Interviewer: The surface this nanobody covers belongs to an iron chaperone from Bacillota. What does that patch look like, given these sequences?

Target: METLEEFLVKMDNPDHRSRTREVLEWTEAAFPELEARIAWNQPVFTHHGTFIIGFSTSKKHLAAAPEPAGIDRFAGEITEAGYDYTKQLIRIPWGTPVDFSLLKKIIQFNIEDKADCETFWRK

Starting nanobody: QVQLQESGGGLVQPGGSLRLSCAASGLRVSYVDVSWYRQAPGKERELVATTERFSGKIQYADSVKGRFTISRDNAKNTVSLQMNSLKPEDTAVYYCNLLYRNLFVEVDYWGQGTQVTVSS

Predicted starting complex, target first:
Amino acid sequence: METLEEFLVKMDNPDHRSRTREVLEWTEAAFPELEARIAWNQPVFTHHGTFIIGFSTSKKHLAAAPEPAGIDRFAGEITEAGYDYTKQLIRIPWGTPVDFSLLKKIIQFNIEDKADCETFWRK
Amino acid sequence: QVQLQESGGGLVQPGGSLRLSCAASGLRVSYVDVSWYRQAPGKERELVATTERFSGKIQYADSVKGRFTISRDNAKNTVSLQMNSLKPEDTAVYYCNLLYRNLFVEVDYWGQGTQVTVSS
Repeated sequence: METLEEFLVKMDNPDHRSRTREVLEWTEAAFPELEARIAWNQPVFTHHGTFIIGFSTSKKHLAAAPEPAGIDRFAGEITEAGYDYTKQLIRIPWGTPVDFSLLKKIIQFNIEDKADCETFWRK
Repeated sequence: QVQLQESGGGLVQPGGSLRLSCAASGLRVSYVDVSWYRQAPGKERELVATTERFSGKIQYADSVKGRFTISRDNAKNTVSLQMNSLKPEDTAVYYCNLLYRNLFVEVDYWGQGTQVTVSS
């Protein structure tokens, strides 16, 4: 089974790897109730079997994937943090600080909003 | 291109059985959530059965629970709905639905539907 460490060691850029490790380790520490796993070769965090947030990387950014509802709810704060977003992804450029206060709000929102969710994805 | 071909519908007497099948091409059924929906004339489309890829959780509409069984066959790349103890109320067009979703995309694929008629 692939692990978060296996994902991290496959990253070629050491600065991107260090940033991504910081975010993943922060997520585990801030939300110990979440279960970390690898899906689609990407880090994913679940709560009681439902998807909460995933992460991916590119040459330009670390991306957070909190489902469209998590983006829609916080669209103004995402823009104020200096990030753009798509329907699925928040894009955190490698040169821009990670707003951990914003990530905490998004993750907490998803945990609460999906408390009764019995499916992997929102319906 | 993803294509879905439903089969197995037809005319059956009350109390009879049918097995619906949905053959997929261009997409592996092991990578998706699978659902069967039905739509009777003049009614809204309703969920009949679903099986979730990640948890394997299976849910049935109350009206079919204990009579219908959803399954998938990864080797044949098909999904099935076994329908037993059929009632006139089960008369509808039945559709298979495959939901592919990951961090980047969400795509539903729908079959064209197969008619099930339970004569009274």

Designer: It is a set of strands and loops rich in aromatics, including the target's W40, F51, F120 and W121. The binder's CDR2 lies along the C-terminal tail, while CDR3 reaches the strands. Numbering is sequential along each chain. All structures and binding outcomes here are computed, not measured.

Interviewer: Say what R101A+V105I, in CDR3, does to the interaction with the target.

Designer: It is predicted to loosen it greatly, leaving no reliable pose. In the starting design, binder R101 forms a salt bridge with target E67 and rests against W121, while binder V105 only grazes Q88. Losing arginine is the likelier cause, but this pair cannot separate the two.

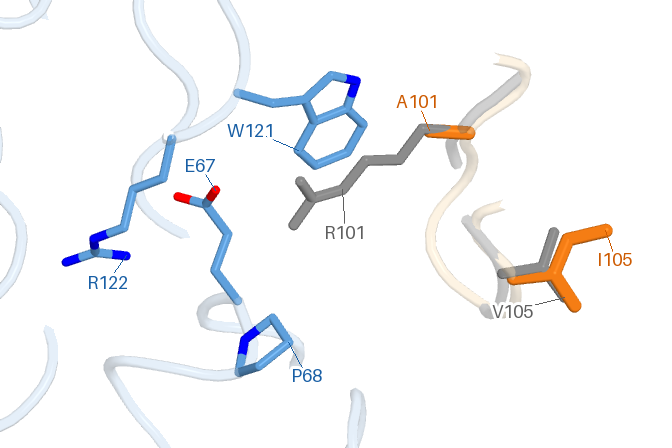
R101A+V105I near target E67, P68 and W121, with old side chains gray, new ones orange and target residues blue. Throughout, dashed lines are the polar contacts of just the one model drawn; the description keeps to bonds found in a majority of the models.

Interviewer: Where does Q59W, in CDR2, land relative to the incumbent, our best design so far?

Designer: Above it, in the prediction. Glutamine only brushes target E118 and K123. Tryptophan lies against E118 and hydrogen-bonds to it, so a large ring carrying a donor seems to suit the tail. Q59W is carried forward.

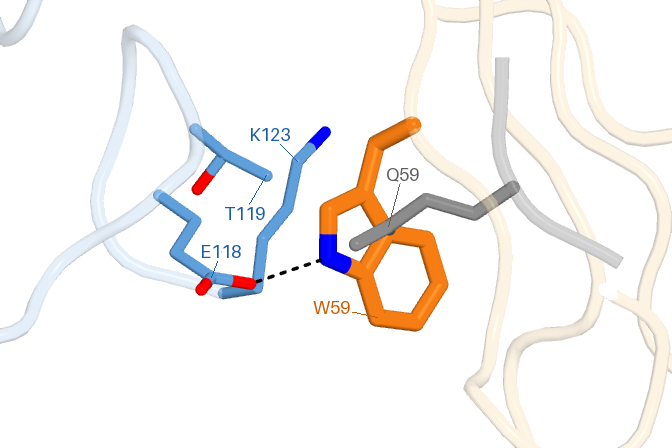
Q59W beside target E118, T119 and K123.

Interviewer: Can R101A alone out-bind the incumbent?

Designer: No, it is predicted to fall far short, with no dependable placement. Alanine has neither the charge to pair with target E67 nor the reach to cover W121. This edit is damaging enough without V105I.

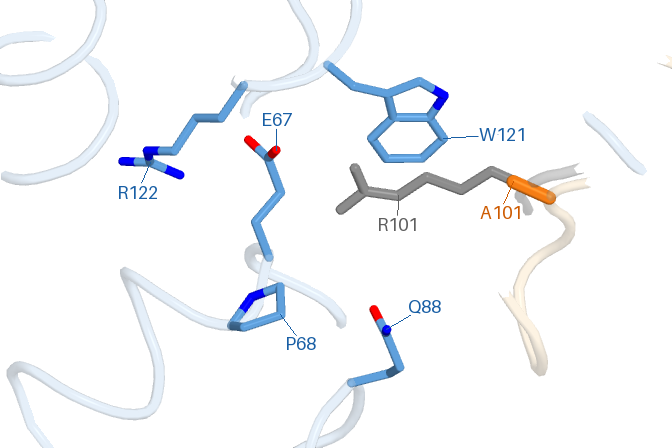
R101A laid onto the earlier pose, near target E67, Q88 and W121.

Interviewer: Is F54V, in CDR2, an upgrade or a downgrade?

Designer: A predicted upgrade, and we keep it. Phenylalanine touches target R37, A39, W40 and F120, and valine retains the two aromatics. Meanwhile binder E52 gains a hydrogen bond to the target's W121 backbone and a salt bridge with K123, which framework L47 also now touches. The smaller side chain may let the tail settle closer.

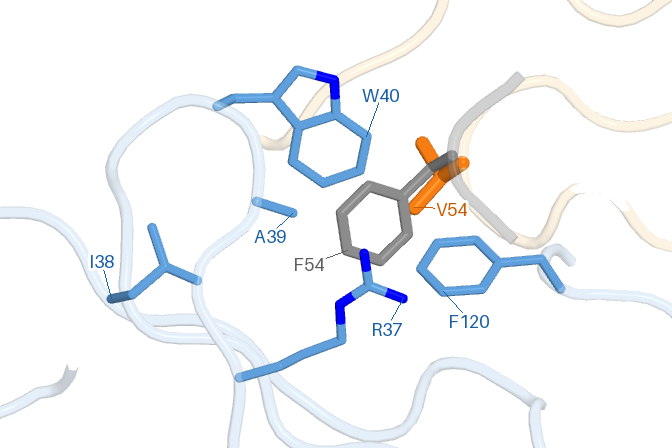
F54V among target R37, A39, W40 and F120.

Interviewer: Does F104A, in CDR3, do anything to binding?

Designer: Yes, it strengthens predicted binding and joins the incumbent. The ring meets target Q42, S56 and L89, whereas alanine meets only L89. But neighbouring binder L103 now reaches target F55, which suggests that trimming the ring helps the leucine seat itself.

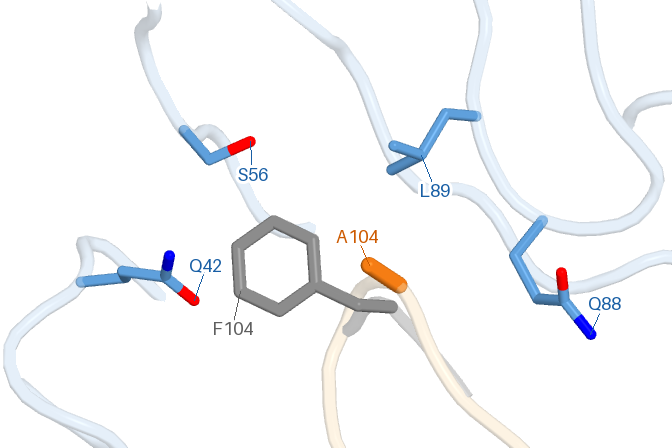
F104A near target Q42, S56 and L89.

Interviewer: What's the verdict on R101A in this updated background?

Designer: Strongly unfavourable, with the modelled complex again uncertain. The gains elsewhere apparently cannot replace arginine's hold on target E67 and W121.

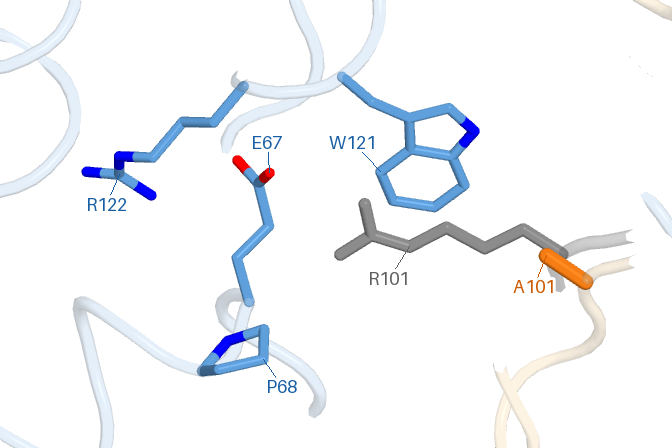
R101A superimposed on the earlier pose, beside target E67 and W121.

Interviewer: Say what R101F does to the interaction.

Designer: It should loosen it drastically, and no trustworthy pose emerges. A ring could in principle lie against target W121, but it cannot pair with E67. Bulk alone seems a poor substitute for arginine.

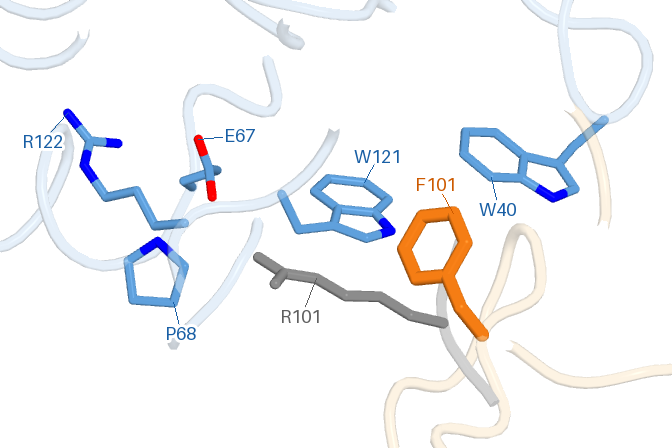
R101F laid onto the earlier pose, near target W40, E67 and W121.

Interviewer: Where does E52W+A104G land relative to the incumbent?

Designer: Far below it in the modelling, without a settled pose. Binder E52 lies along target T119, F120 and K123, hydrogen-bonds to the F120 and W121 backbone, and pairs with K123's charge. Tryptophan cannot reproduce that network. Glycine, however, removes the methyl touching target L89 and may make CDR3 floppier, so either edit could be responsible.

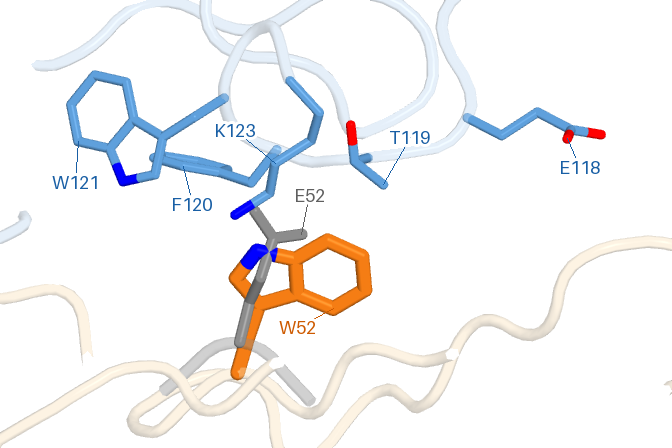
E52W placed on the earlier pose, along target T119, F120, W121 and K123.

Interviewer: Can A104E out-bind the incumbent?

Designer: No, it is a predicted tie, so alanine stays. Glutamate touches target L89 just as alanine does, and its charge finds no new partner. The position seems to tolerate a flexible polar chain without rewarding it.

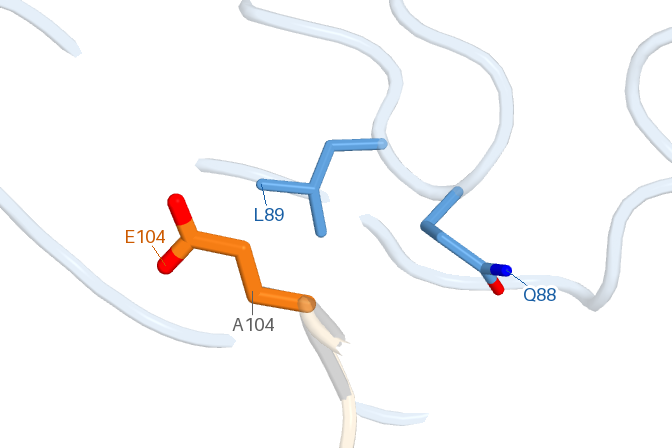
A104E beside target Q88 and L89.

Interviewer: Is R53L+E106R, spanning CDR2 and CDR3, an upgrade or a downgrade?

Designer: An upgrade in computed binding, and both edits stay. Binder position 53 has no lasting target contact either way. Binder E106 skims target P68 and Q88, and its replacement skims only Q88. Binder R101 now hydrogen-bonds to Q88 and no longer shows the E67 salt bridge. The effect may be indirect, and neither edit can take the credit alone.

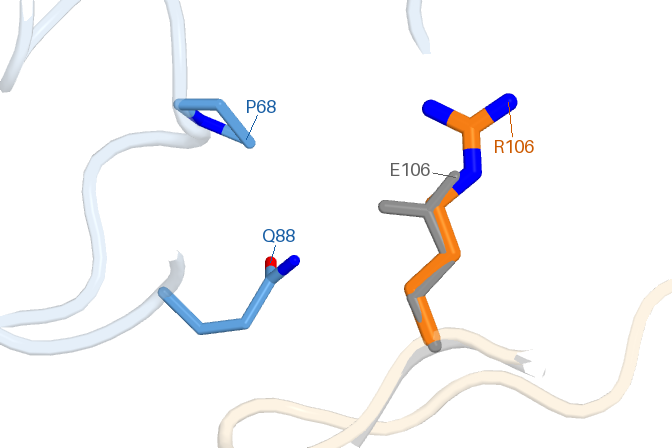
E106R near target P68 and Q88.

Interviewer: Does L103Y do anything to binding?

Designer: Yes, it severely weakens predicted binding, and the pose becomes unreliable. Leucine nestles among the target's W40, Q42, F51, G54, F55 and A65, a largely hydrophobic pocket. Tyrosine is probably too long and rigid for it, and brings a hydroxyl that would need a partner.

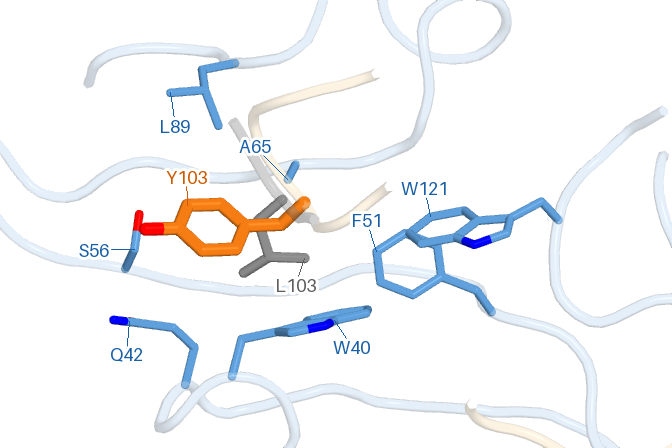
L103Y among target W40, Q42, F51 and A65.

Interviewer: What's the verdict on S55F, in CDR2?

Designer: Neutral, with predicted binding about unchanged, so serine stays. Both side chains touch target F120, and the ring adds R37. Binder K57 gains a hydrogen bond to the target's E118 backbone, but binder V54 loses its backbone hydrogen bond to R37. These changes may cancel.

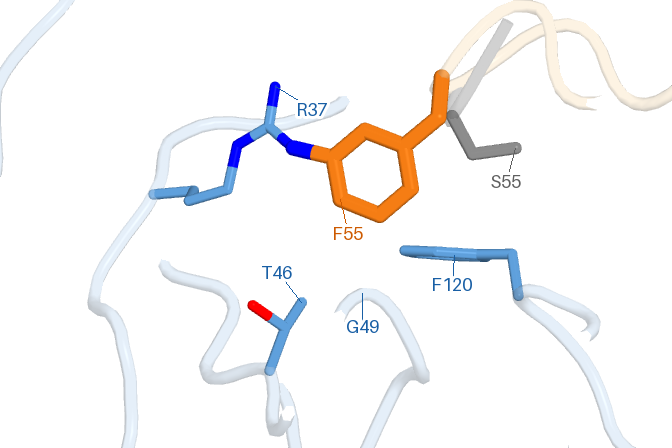
S55F beside target R37 and F120.

Interviewer: Say what S35G+R101F does to the interaction.

Designer: It loosens the modelled interaction substantially, and the binder shifts. Glycine gives up CDR1 serine's faint touch on target K123. Binder F101 loses the Q88 hydrogen bond, sits among target W40, V44, F51 and W121, and bonds to Q42 through its backbone.

Binder Y31 and D33 gain hydrogen bonds and V54 touches target R37, but binder E52 loses its bonds to W121 and K123, and S55 leaves F120. The new contacts apparently do not repay the weakened grip on the tail, though the two edits remain entangled.

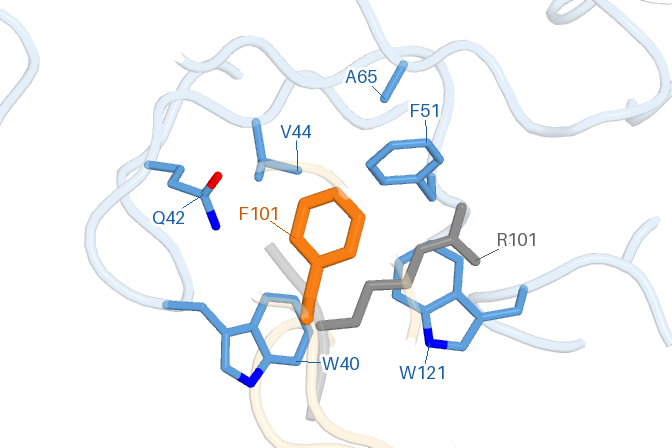
R101F with the old binder laid onto the new pose, among target W40, V44, F51 and W121.

Interviewer: Where does R101Y land relative to the incumbent?

Designer: Far below it, by prediction. Tyrosine keeps target W121 but drops arginine's hydrogen bond to Q88. Binder N102, L103 and R106 gain backbone hydrogen bonds to Q88, while A104 leaves target L89. Those contacts don't explain so large a drop. Arginine's charge and flexibility may both matter.

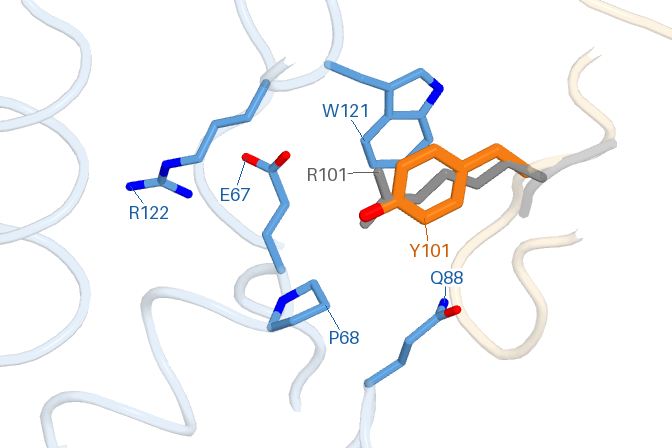
R101Y near target E67, Q88 and W121.

Interviewer: Can V54I out-bind the incumbent?

Designer: No, the two are expected to tie, and valine stays. Both make a backbone hydrogen bond to target R37 and touch A39, W40 and F120. Isoleucine also leans on R37, to no evident benefit. Either branched side chain seems to fit.

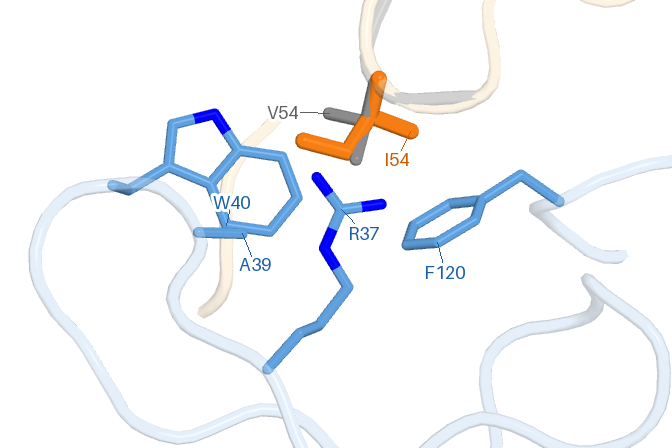
V54I among target R37, A39, W40 and F120.

Interviewer: Is R101T+R106E an upgrade or a downgrade?

Designer: A steep predicted downgrade, with no credible pose. Threonine is probably too short to link target Q88 and W121 as arginine does. R106E restores the original glutamate at a position that only grazes Q88. Earlier candidates make position 101 the main suspect, although this pair cannot prove it.

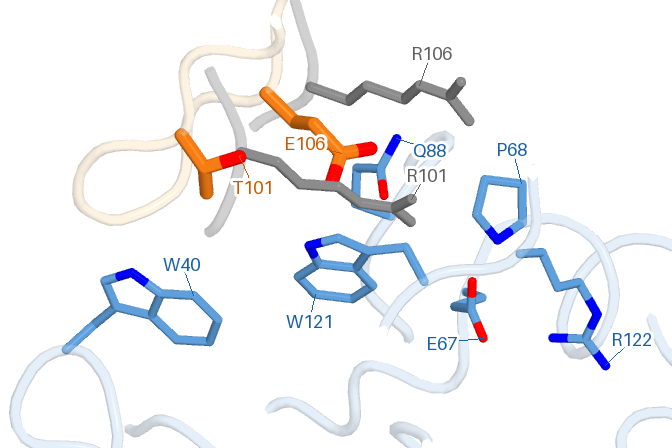
R101T+R106E laid onto the earlier pose, near target E67, P68, Q88 and W121.

Interviewer: Does N102F do anything to binding?

Designer: Yes, computed binding weakens sharply and the placement becomes uncertain. Asparagine rests against target W40, between binder R101 and L103. A bulky ring might crowd W40 or distort that stretch of CDR3, but the contacts cannot say which.

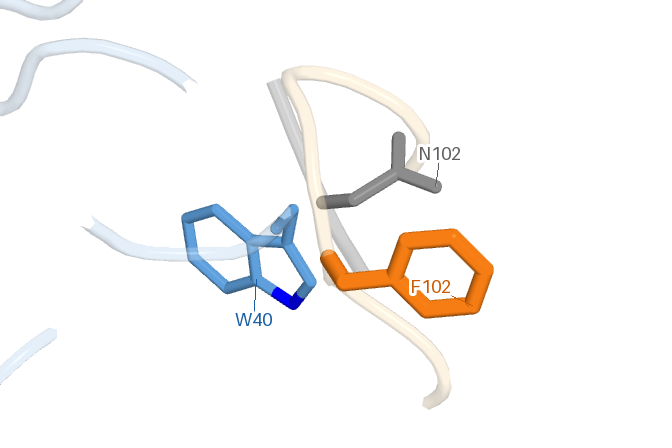
N102F superimposed on the earlier pose, beside target W40.

Interviewer: Which design comes out best overall?

Designer: The one carrying R53L+F54V+Q59W+F104A+E106R. It is predicted to bind far better than the starting design, with a confidently modelled interface.

Final sequence: QVQLQESGGGLVQPGGSLRLSCAASGLRVSYVDVSWYRQAPGKERELVATTELVSGKIWYADSVKGRFTISRDNAKNTVSLQMNSLKPEDTAVYYCNLLYRNLAVRVDYWGQGTQVTVSS

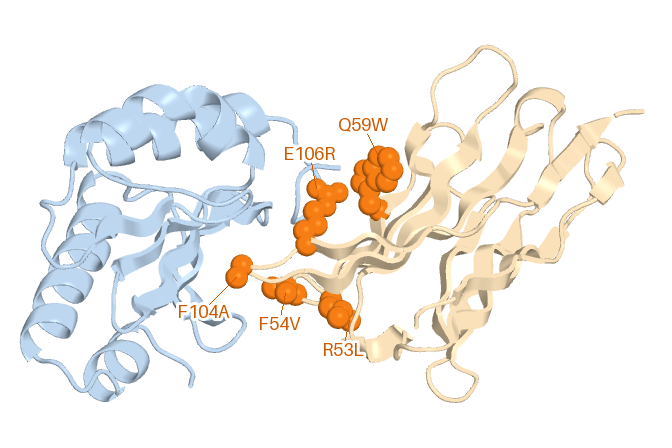
The whole final complex, with the target pale blue, the binder pale orange and side chains that differ from the start as orange spheres.

Interviewer: So what does this target want from a binder?

Designer: In CDR3, the predictions favor arginine at 101, lying against target W121 with a polar partner in E67 or Q88. They favor compact asparagine at 102 against target W40, and leucine at 103 in the pocket around target F51 and A65. At binder 104, alanine suffices and glutamate is tolerated.

In CDR2, they favor valine or isoleucine at 54 against target W40 and F120, and tryptophan at 59 against target E118. Binder E52 looks worth keeping for its bonds to the tail's backbone and K123, though it is never changed alone. Likewise, binder L53 and R106 are supported only as a pair.

The predictions argue against replacing binder R101 with short or aromatic side chains, and against phenylalanine at 54, 102 or 104 and tyrosine at 103. Aromatic as this surface is, adding a ring pays off only at binder position 59 among the edits tried.